Our target is a DUF2513 domain-containing protein from Limnobaculum, possibly a single domain of it: MRRAMKRDLELLEVILSKVEQQPQGAPFITNKDFPNRDPALVAAHIQLLCDKHYIMAAQNGDDKWSISRITFDGYDYLELLRESTLT

Our starting binder is a nanobody, numbered sequentially along its chain: QVQLQESGGGLVQPGGSLRLSCAASGDIPDSAIMGWYRQAPGHQRELVAVKMGSLRINYTESVKGRFTISRDNARKMVYLQMNSLKPEDTAVYYCNAIDLERGEGPREKIEYWGQGTQVTVSS

Predicted structure:
């Protein structure tokens, strides 16, 4: 039985920001690389970003998702998220 | 169609408190970014408080520690608790909602504004 999952725009921004900051050649970010966040919830949000074609990611075994890059549209969406909170 | 209606404004003495409410009608997503803005006569509209998700809350510096934004998704309500009010807080306060889910692309936001509620802080 699957629980209803509420989309969390803050978590989308956090995921995109972490991938954006990844140094060239570093290992891919996974859903398990977010301290203080439920890895299952992060995996669900990675899948949402994939569904929208904002990131490229692949499932690696049980409930592990690795993100290879942000797409052009993903960068635009990240910018919109940041602008909408006026930080 | 989403509509926002503010209430709770009024006249209050310096040091007093008010709680503004914003009732959302229509189909506003739980993910919407909710905010309060204010505009005093002769000034541009400015951000007061904005809430994105459960944890991301920003306040303009002049209201930090005095104002608190909160949201009740079940009742489709957003609140602004205003404590320790000062004459400088006198303005029309506007509720705002930004939907980043239902746009047709990564650059589209759908933005809603209320009509505003007057807050006057005067001795």
């Amino acid at each position: 039985m699957r629980r209803a999952m509420k989309r969390d725009l803050e978590l989308l921004e956090v995921i995109l920001s972490k991938v954006e900051q990844q140094p060239q050649g570093a290992p891919f970010i996974t859903n398990k690389d977010f301290p203080n966040r439920d890895p299952a919830l992060v995996a669900a949000h990675i899948q949402l970003l994939c569904d929208k074609h904002y990131i490229m990611a692949a499932q690696n075994g049980d409930d592990k998702w690795s993100i290879s890059r942000i797409t052009f549209d993903g960068y635009d969406y990240l910018e919109l998220l940041r602008e909408s909170t006026l930080t | 169609q989403v509509q926002l209606q503010e209430s709770g404004g009024g006249l209050v003495q310096p040091g007093g408190s008010l709680r503004l409410s914003c009732a959302a009608s229509g189909d506003i997503p739980d993910s919407a970014i909710m905010g309060w803005y204010r505009q005093a006569p002769g000034h541009q509209r400015e951000l007061v408080a904005v809430k994105m998700g459960s944890l991301r809350i920003n306040y303009t510096e002049s209201v930090k520690g005095r104002f608190t934004i909160s949201r009740d998704n079940a009742r489709k309500m957003v609140y602004l608790q205003m404590n320790s009010l000062k004459p400088e807080d006198t303005a029309v306060y506007y509720c705002n909602a930004i939907d980043l889910e239902r746009g047709e692309g990564p650059r589209e936001k759908i933005e809603y504004w209320g009509q505003g509620t007057q807050v006057t802080v005067s001795s």

Every structure and every effect on binding here is a computational prediction, not a measurement.

The first mutant carries S31→I, S54→K and P106→N, and its predicted affinity stands below that of the starting design, our reference. In the reference, binder S31 lies against target R7 and L9, S54 grazes the target, and P106 nestles among target Y54, D73, D76 and Y77. Asparagine may suit those aromatic rings less than proline does, but the mutant cannot be placed reliably, so its contacts are unknown.

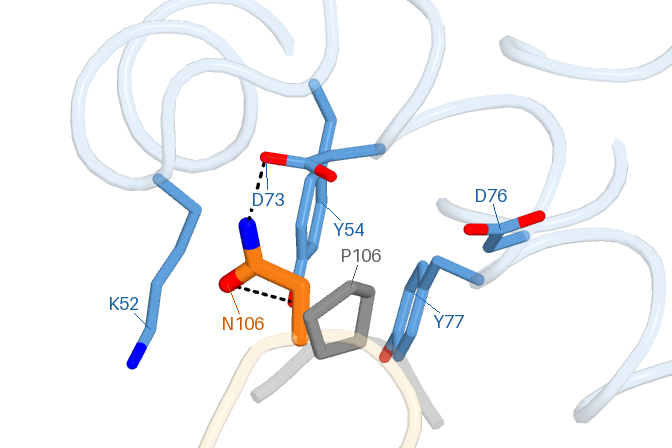
P106→N near target Y54, D73, D76 and Y77, with the old side chain gray, the new one orange and target residues blue. The close-ups each come from a single predicted structure, whose polar contacts are dashed; some don't hold up in repeat predictions, and the text doesn't count them.

With R56→L, P106→V and R107→H, modelled binding is worse than the reference's. Binder R56 forms a salt bridge with target E13, and R107 another with target D76. Neither replacement is a dependable positive partner for those acids, which may contribute, though the mutant's position is uncertain.

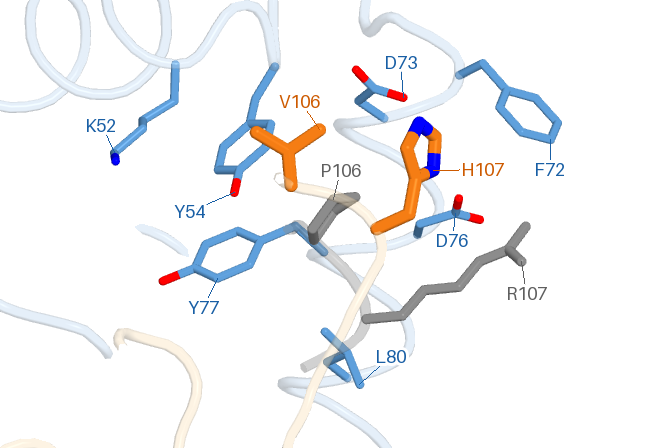
R107→H and P106→V beside target Y54, D73, D76 and Y77.

Engineered into the reference, S31→A, V50→T and G105→P are predicted to loosen binding. Binder V50 rests against target T85, while G105 only brushes target Y54. Proline could constrain the CDR3 loop, but with no trustworthy complex we cannot single out any substitution.

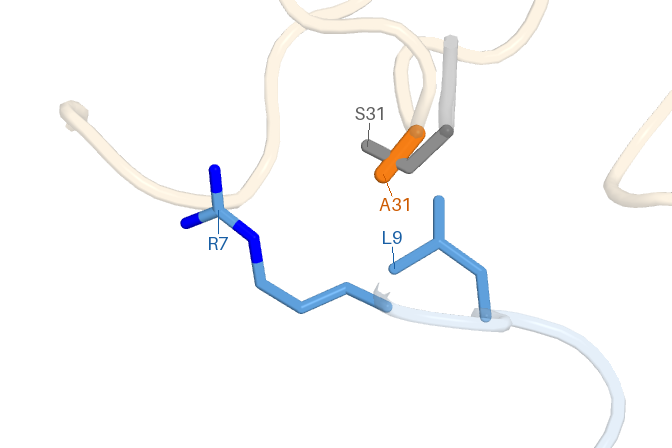
S31→A next to target R7 and L9.

I'd call G53→A, N58→D and K109→F a predicted loser for binding. Binder G53 and K109 hardly reach the target, whereas N58 hydrogen-bonds to the backbone of target T85. Aspartate lacks asparagine's side-chain hydrogen-bond donor, a possible cost, although the new arrangement is unresolved.

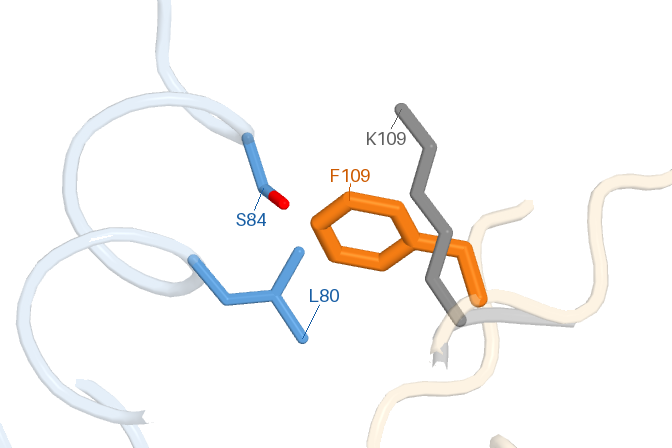
K109→F near target L80 and S84, with the mutant laid onto the reference pose.

The short version for L55→A, G105→L and P106→A: likely worse binding. Binder L55 has a backbone hydrogen bond with target E10, which alanine could in principle keep. The paired CDR3 substitutions remove the proline ring and crowd its neighbor, but no convincing placement emerges to test that explanation.

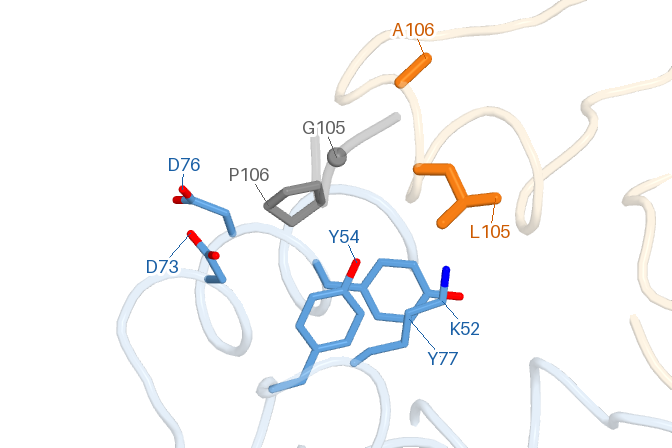
P106→A and G105→L near target Y54, D73 and Y77, overlaid on the reference pose.

The computed effect of S54→D, L100→R and R107→G is detrimental. Binder L100 sits against target L9, L80 and L81, a greasy patch that would poorly accommodate a charge, and glycine cannot replace the salt bridge to target D76. Both are inferences from the reference, since the mutant has no dependable docking position.

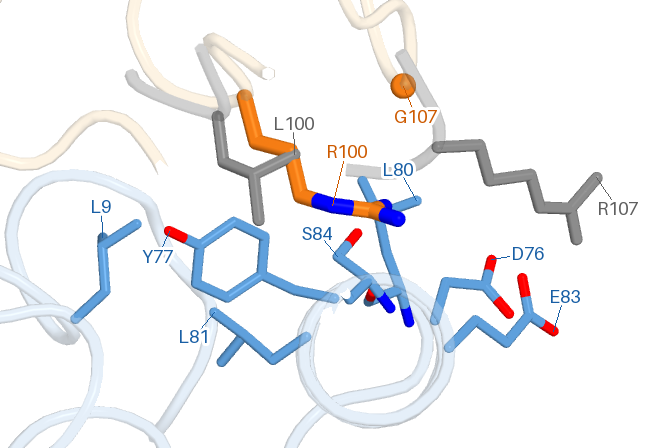
L100→R and R107→G among target L9, D76, L80 and L81, overlaid on the reference pose.

Predicted affinity after R56→D, L100→W and E108→D falls below the reference's. The first substitution reverses a charge facing target E10 and E13, the second adds bulk at the leucine patch, and the third alters a marginal contact. Repulsion or crowding is plausible, but the complex is too uncertain to say.

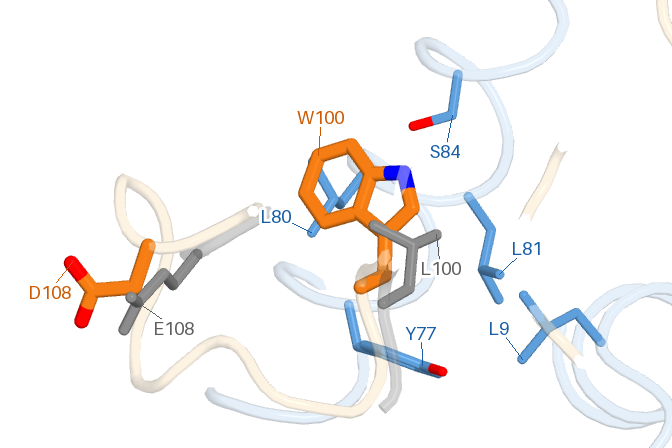
L100→W and E108→D near target L9, L80 and L81, overlaid on the reference pose.

With I33→L, E101→I and R102→H, modelled binding is far better than the reference's. In CDR1, residue 33 shifts from target L9 to S84 and T85. In CDR3, I101 gives up the salt bridge to target R7 but lies against both R7 and L9, and makes a backbone hydrogen bond with target K52. Binder H102 hydrogen-bonds to target R7, where the arginine had no steady contact.

Elsewhere, binder M52 gains target L81 and L100 gains target S84, while S31 loses target L9. Nonpolar contact plus a new hydrogen bond may outweigh the lost charge pair, though the credit belongs to the trio. This mutant becomes the reference.

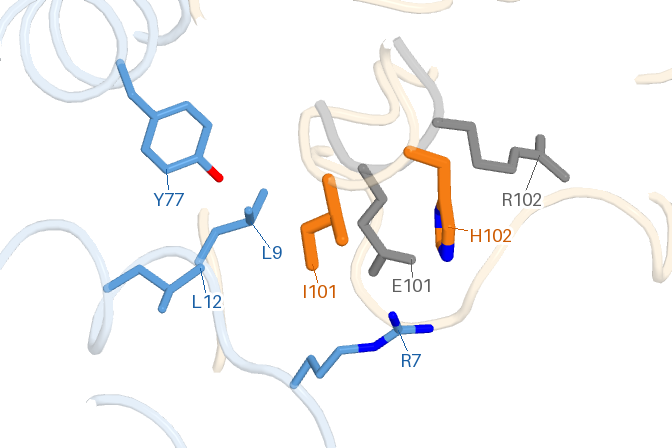
E101→I and R102→H beside target R7, L9, L12 and Y77.

On its own, G103→S is predicted to loosen binding sharply. The binder's glycine scarcely meets target K52, and the mutant cannot be positioned with confidence, so contacts don't explain this. Perhaps the loop needs a backbone shape that glycine adopts more easily.

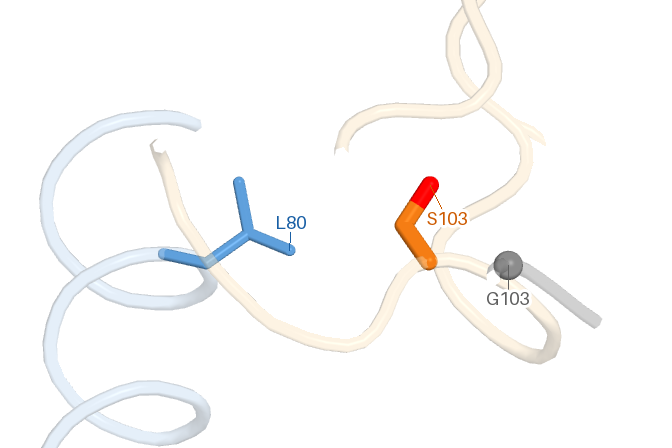
G103→S with target L80.

I'd call E108→Y a loser for predicted binding. Glutamate and tyrosine alike only skim target L80, so the ring gains no real contact, and the interface offers no clear reason for the decline.

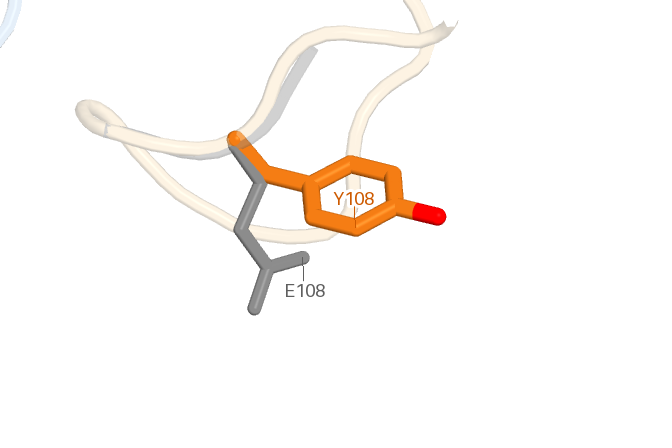
E108→Y, with no target residue close enough to be drawn.

The short version for L33→P, L55→D and I101→Q: likely much worse binding. Proline may distort CDR1, aspartate brings negative charge near target E10, and glutamine puts a polar group where isoleucine meets target L9. Without a reliable complex, these remain candidate explanations.

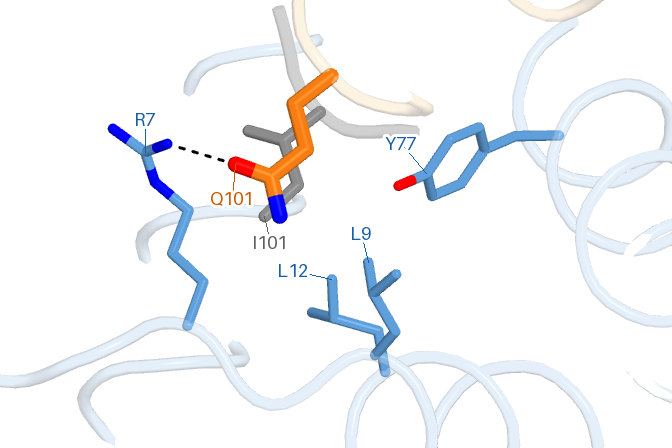
I101→Q near target R7, L9, L12 and Y77.

The computed effect of G53→A, G105→V and P106→L is strongly detrimental, and the mutant's placement is doubtful. Both binder glycines make only glancing contact, while P106 fills the site by target Y54 and Y77. Every replacement of that proline has accompanied a predicted loss, but always alongside other substitutions.

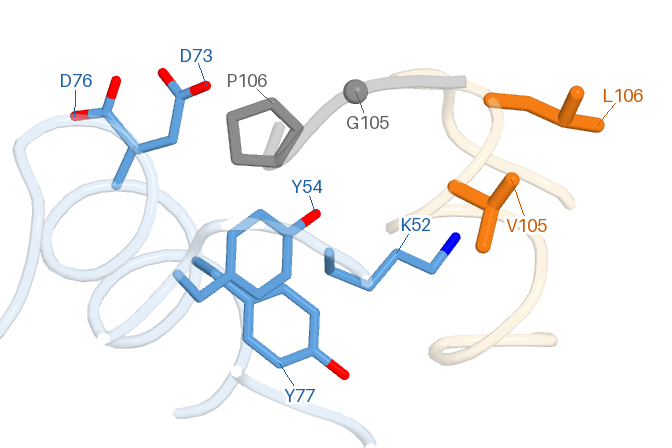
P106→L and G105→V near target Y54, D73 and Y77, overlaid on the reference pose.

Predicted affinity after I101→D, H102→F and K109→R stands far below the reference's. Aspartate gives up isoleucine's nonpolar surface beside target L9, and phenylalanine cannot make histidine's hydrogen bond to target R7. Binder K109 is peripheral here, so I suspect the first two, though no credible arrangement confirms it.

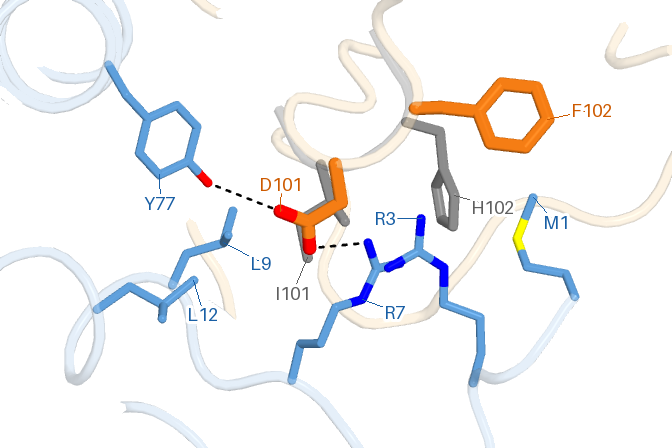
I101→D and H102→F near target R7, L9 and Y77.

With L55→S, modelled binding is better than the reference's. This CDR2 position keeps its backbone hydrogen bond with target E10, and the serine adds a side-chain one, while binder M52 loses target L81. A small hydroxyl-bearing residue seems to suit that carboxylate better than leucine does. We carry this mutant forward as the reference.

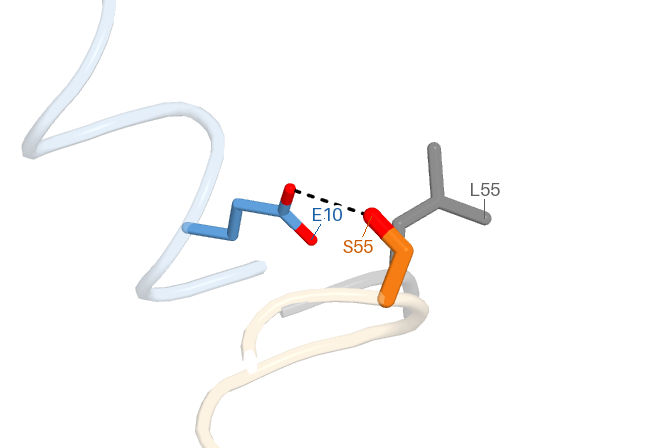
L55→S beside target E10.

Introduced together, D30→Y, L33→I and R56→N are predicted to weaken binding greatly. Binder D30 has no steady contact in this reference, L33 touches target S84, and R56 lies along target E10 while pairing with E13. Losing that positive charge is a plausible cause, but the mutant's position is unsettled.

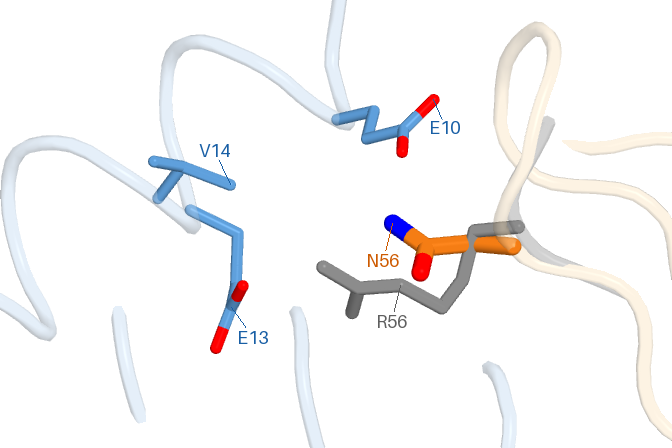
R56→N near target E10, E13 and V14, overlaid on the reference pose.

I'd call S31→F a predicted loser for binding. Serine and phenylalanine both lie against target R7, so the extra bulk finds no new partner, and the contacts alone don't account for the drop.

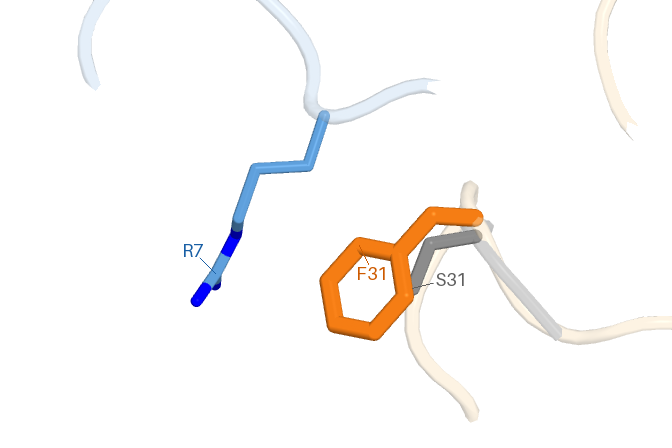
S31→F beside target R7.

The short version for N58→I: likely far worse binding, with no dependable complex. Isoleucine cannot make the asparagine's hydrogen bond to the backbone of target T85. Because this substitution comes alone, the position clearly matters to the prediction, possibly through that bond.

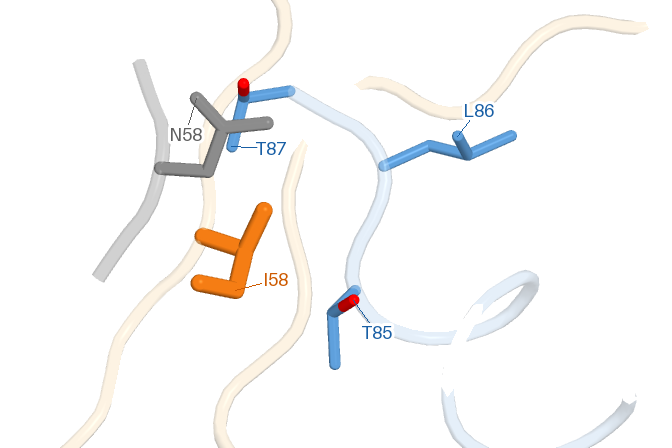
N58→I near target T85, L86 and T87.

The computed effect of S31→E, V50→T and G53→N is favorable. Binder E31 keeps its contact with target R7 and adds a salt bridge, while N53 hydrogen-bonds to R7's backbone, where glycine only grazed nearby residues. Binder T50 draws back from target T85.

The surroundings adjust too: binder L33 regains target T85, framework L47 moves from target T87 to L86, and S54 settles against target E10. Meanwhile, binder M52 loses target T85 and S55 loses its backbone bond with E10. The added polar contacts at R7 may drive the gain, but no substitution is isolated, and V50→T also appeared in a losing combination. This mutant becomes the reference.

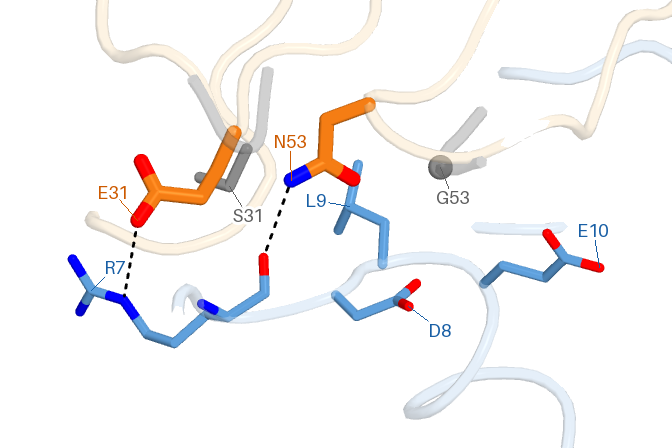
S31→E and G53→N near target R7, D8, L9 and E10.

That mutant is the best overall, with a confidently modelled interface and far better predicted binding than the start. It carries S31→E, I33→L, V50→T, G53→N, L55→S, E101→I and R102→H.

Its sequence is: QVQLQESGGGLVQPGGSLRLSCAASGDIPDEALMGWYRQAPGHQRELVATKMNSSRINYTESVKGRFTISRDNARKMVYLQMNSLKPEDTAVYYCNAIDLIHGEGPREKIEYWGQGTQVTVSS

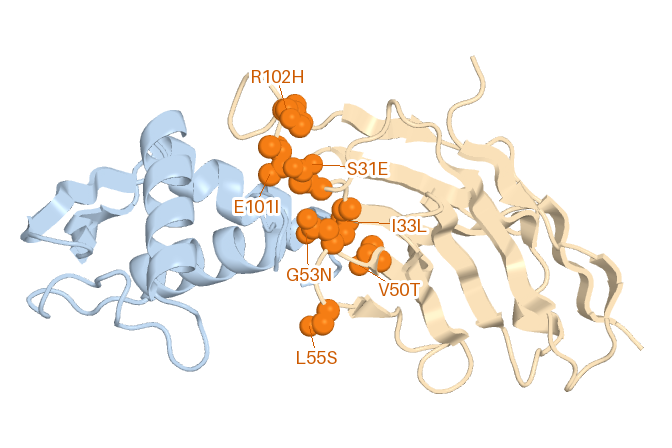
The final complex, with the target pale blue, the binder pale orange and side chains that differ from the start as orange spheres.

So what does this target want? The predictions favor a nonpolar center, with binder M52, L100 and I101 meeting at target L9, and L100 extending to target L80 and L81. Binder L33 covers target S84 and T85, and P106 sits by target Y54 and Y77, with R107 against D76.

Around that center, they favor complementary polar groups. Acidic binder D30 and E31 pair with target K6 and R7, while N53 and H102 hydrogen-bond to R7. Target E10 and E13 suit a positive R56, with small polar serines alongside at binder 54 and 55; in the final model, S54 supplies the hydrogen bond to E10. They also favor keeping binder G103 and N58, although N58 ends up against target L86 instead of bonding to T85.

The clearest things to avoid are serine at binder 103, isoleucine at 58, phenylalanine at 31 and tyrosine at 108, each predicted to hurt on its own. More tentatively, because the evidence comes from combinations, the predictions discourage replacing P106, removing the charge at 56, or putting charged side chains at 100 and 101.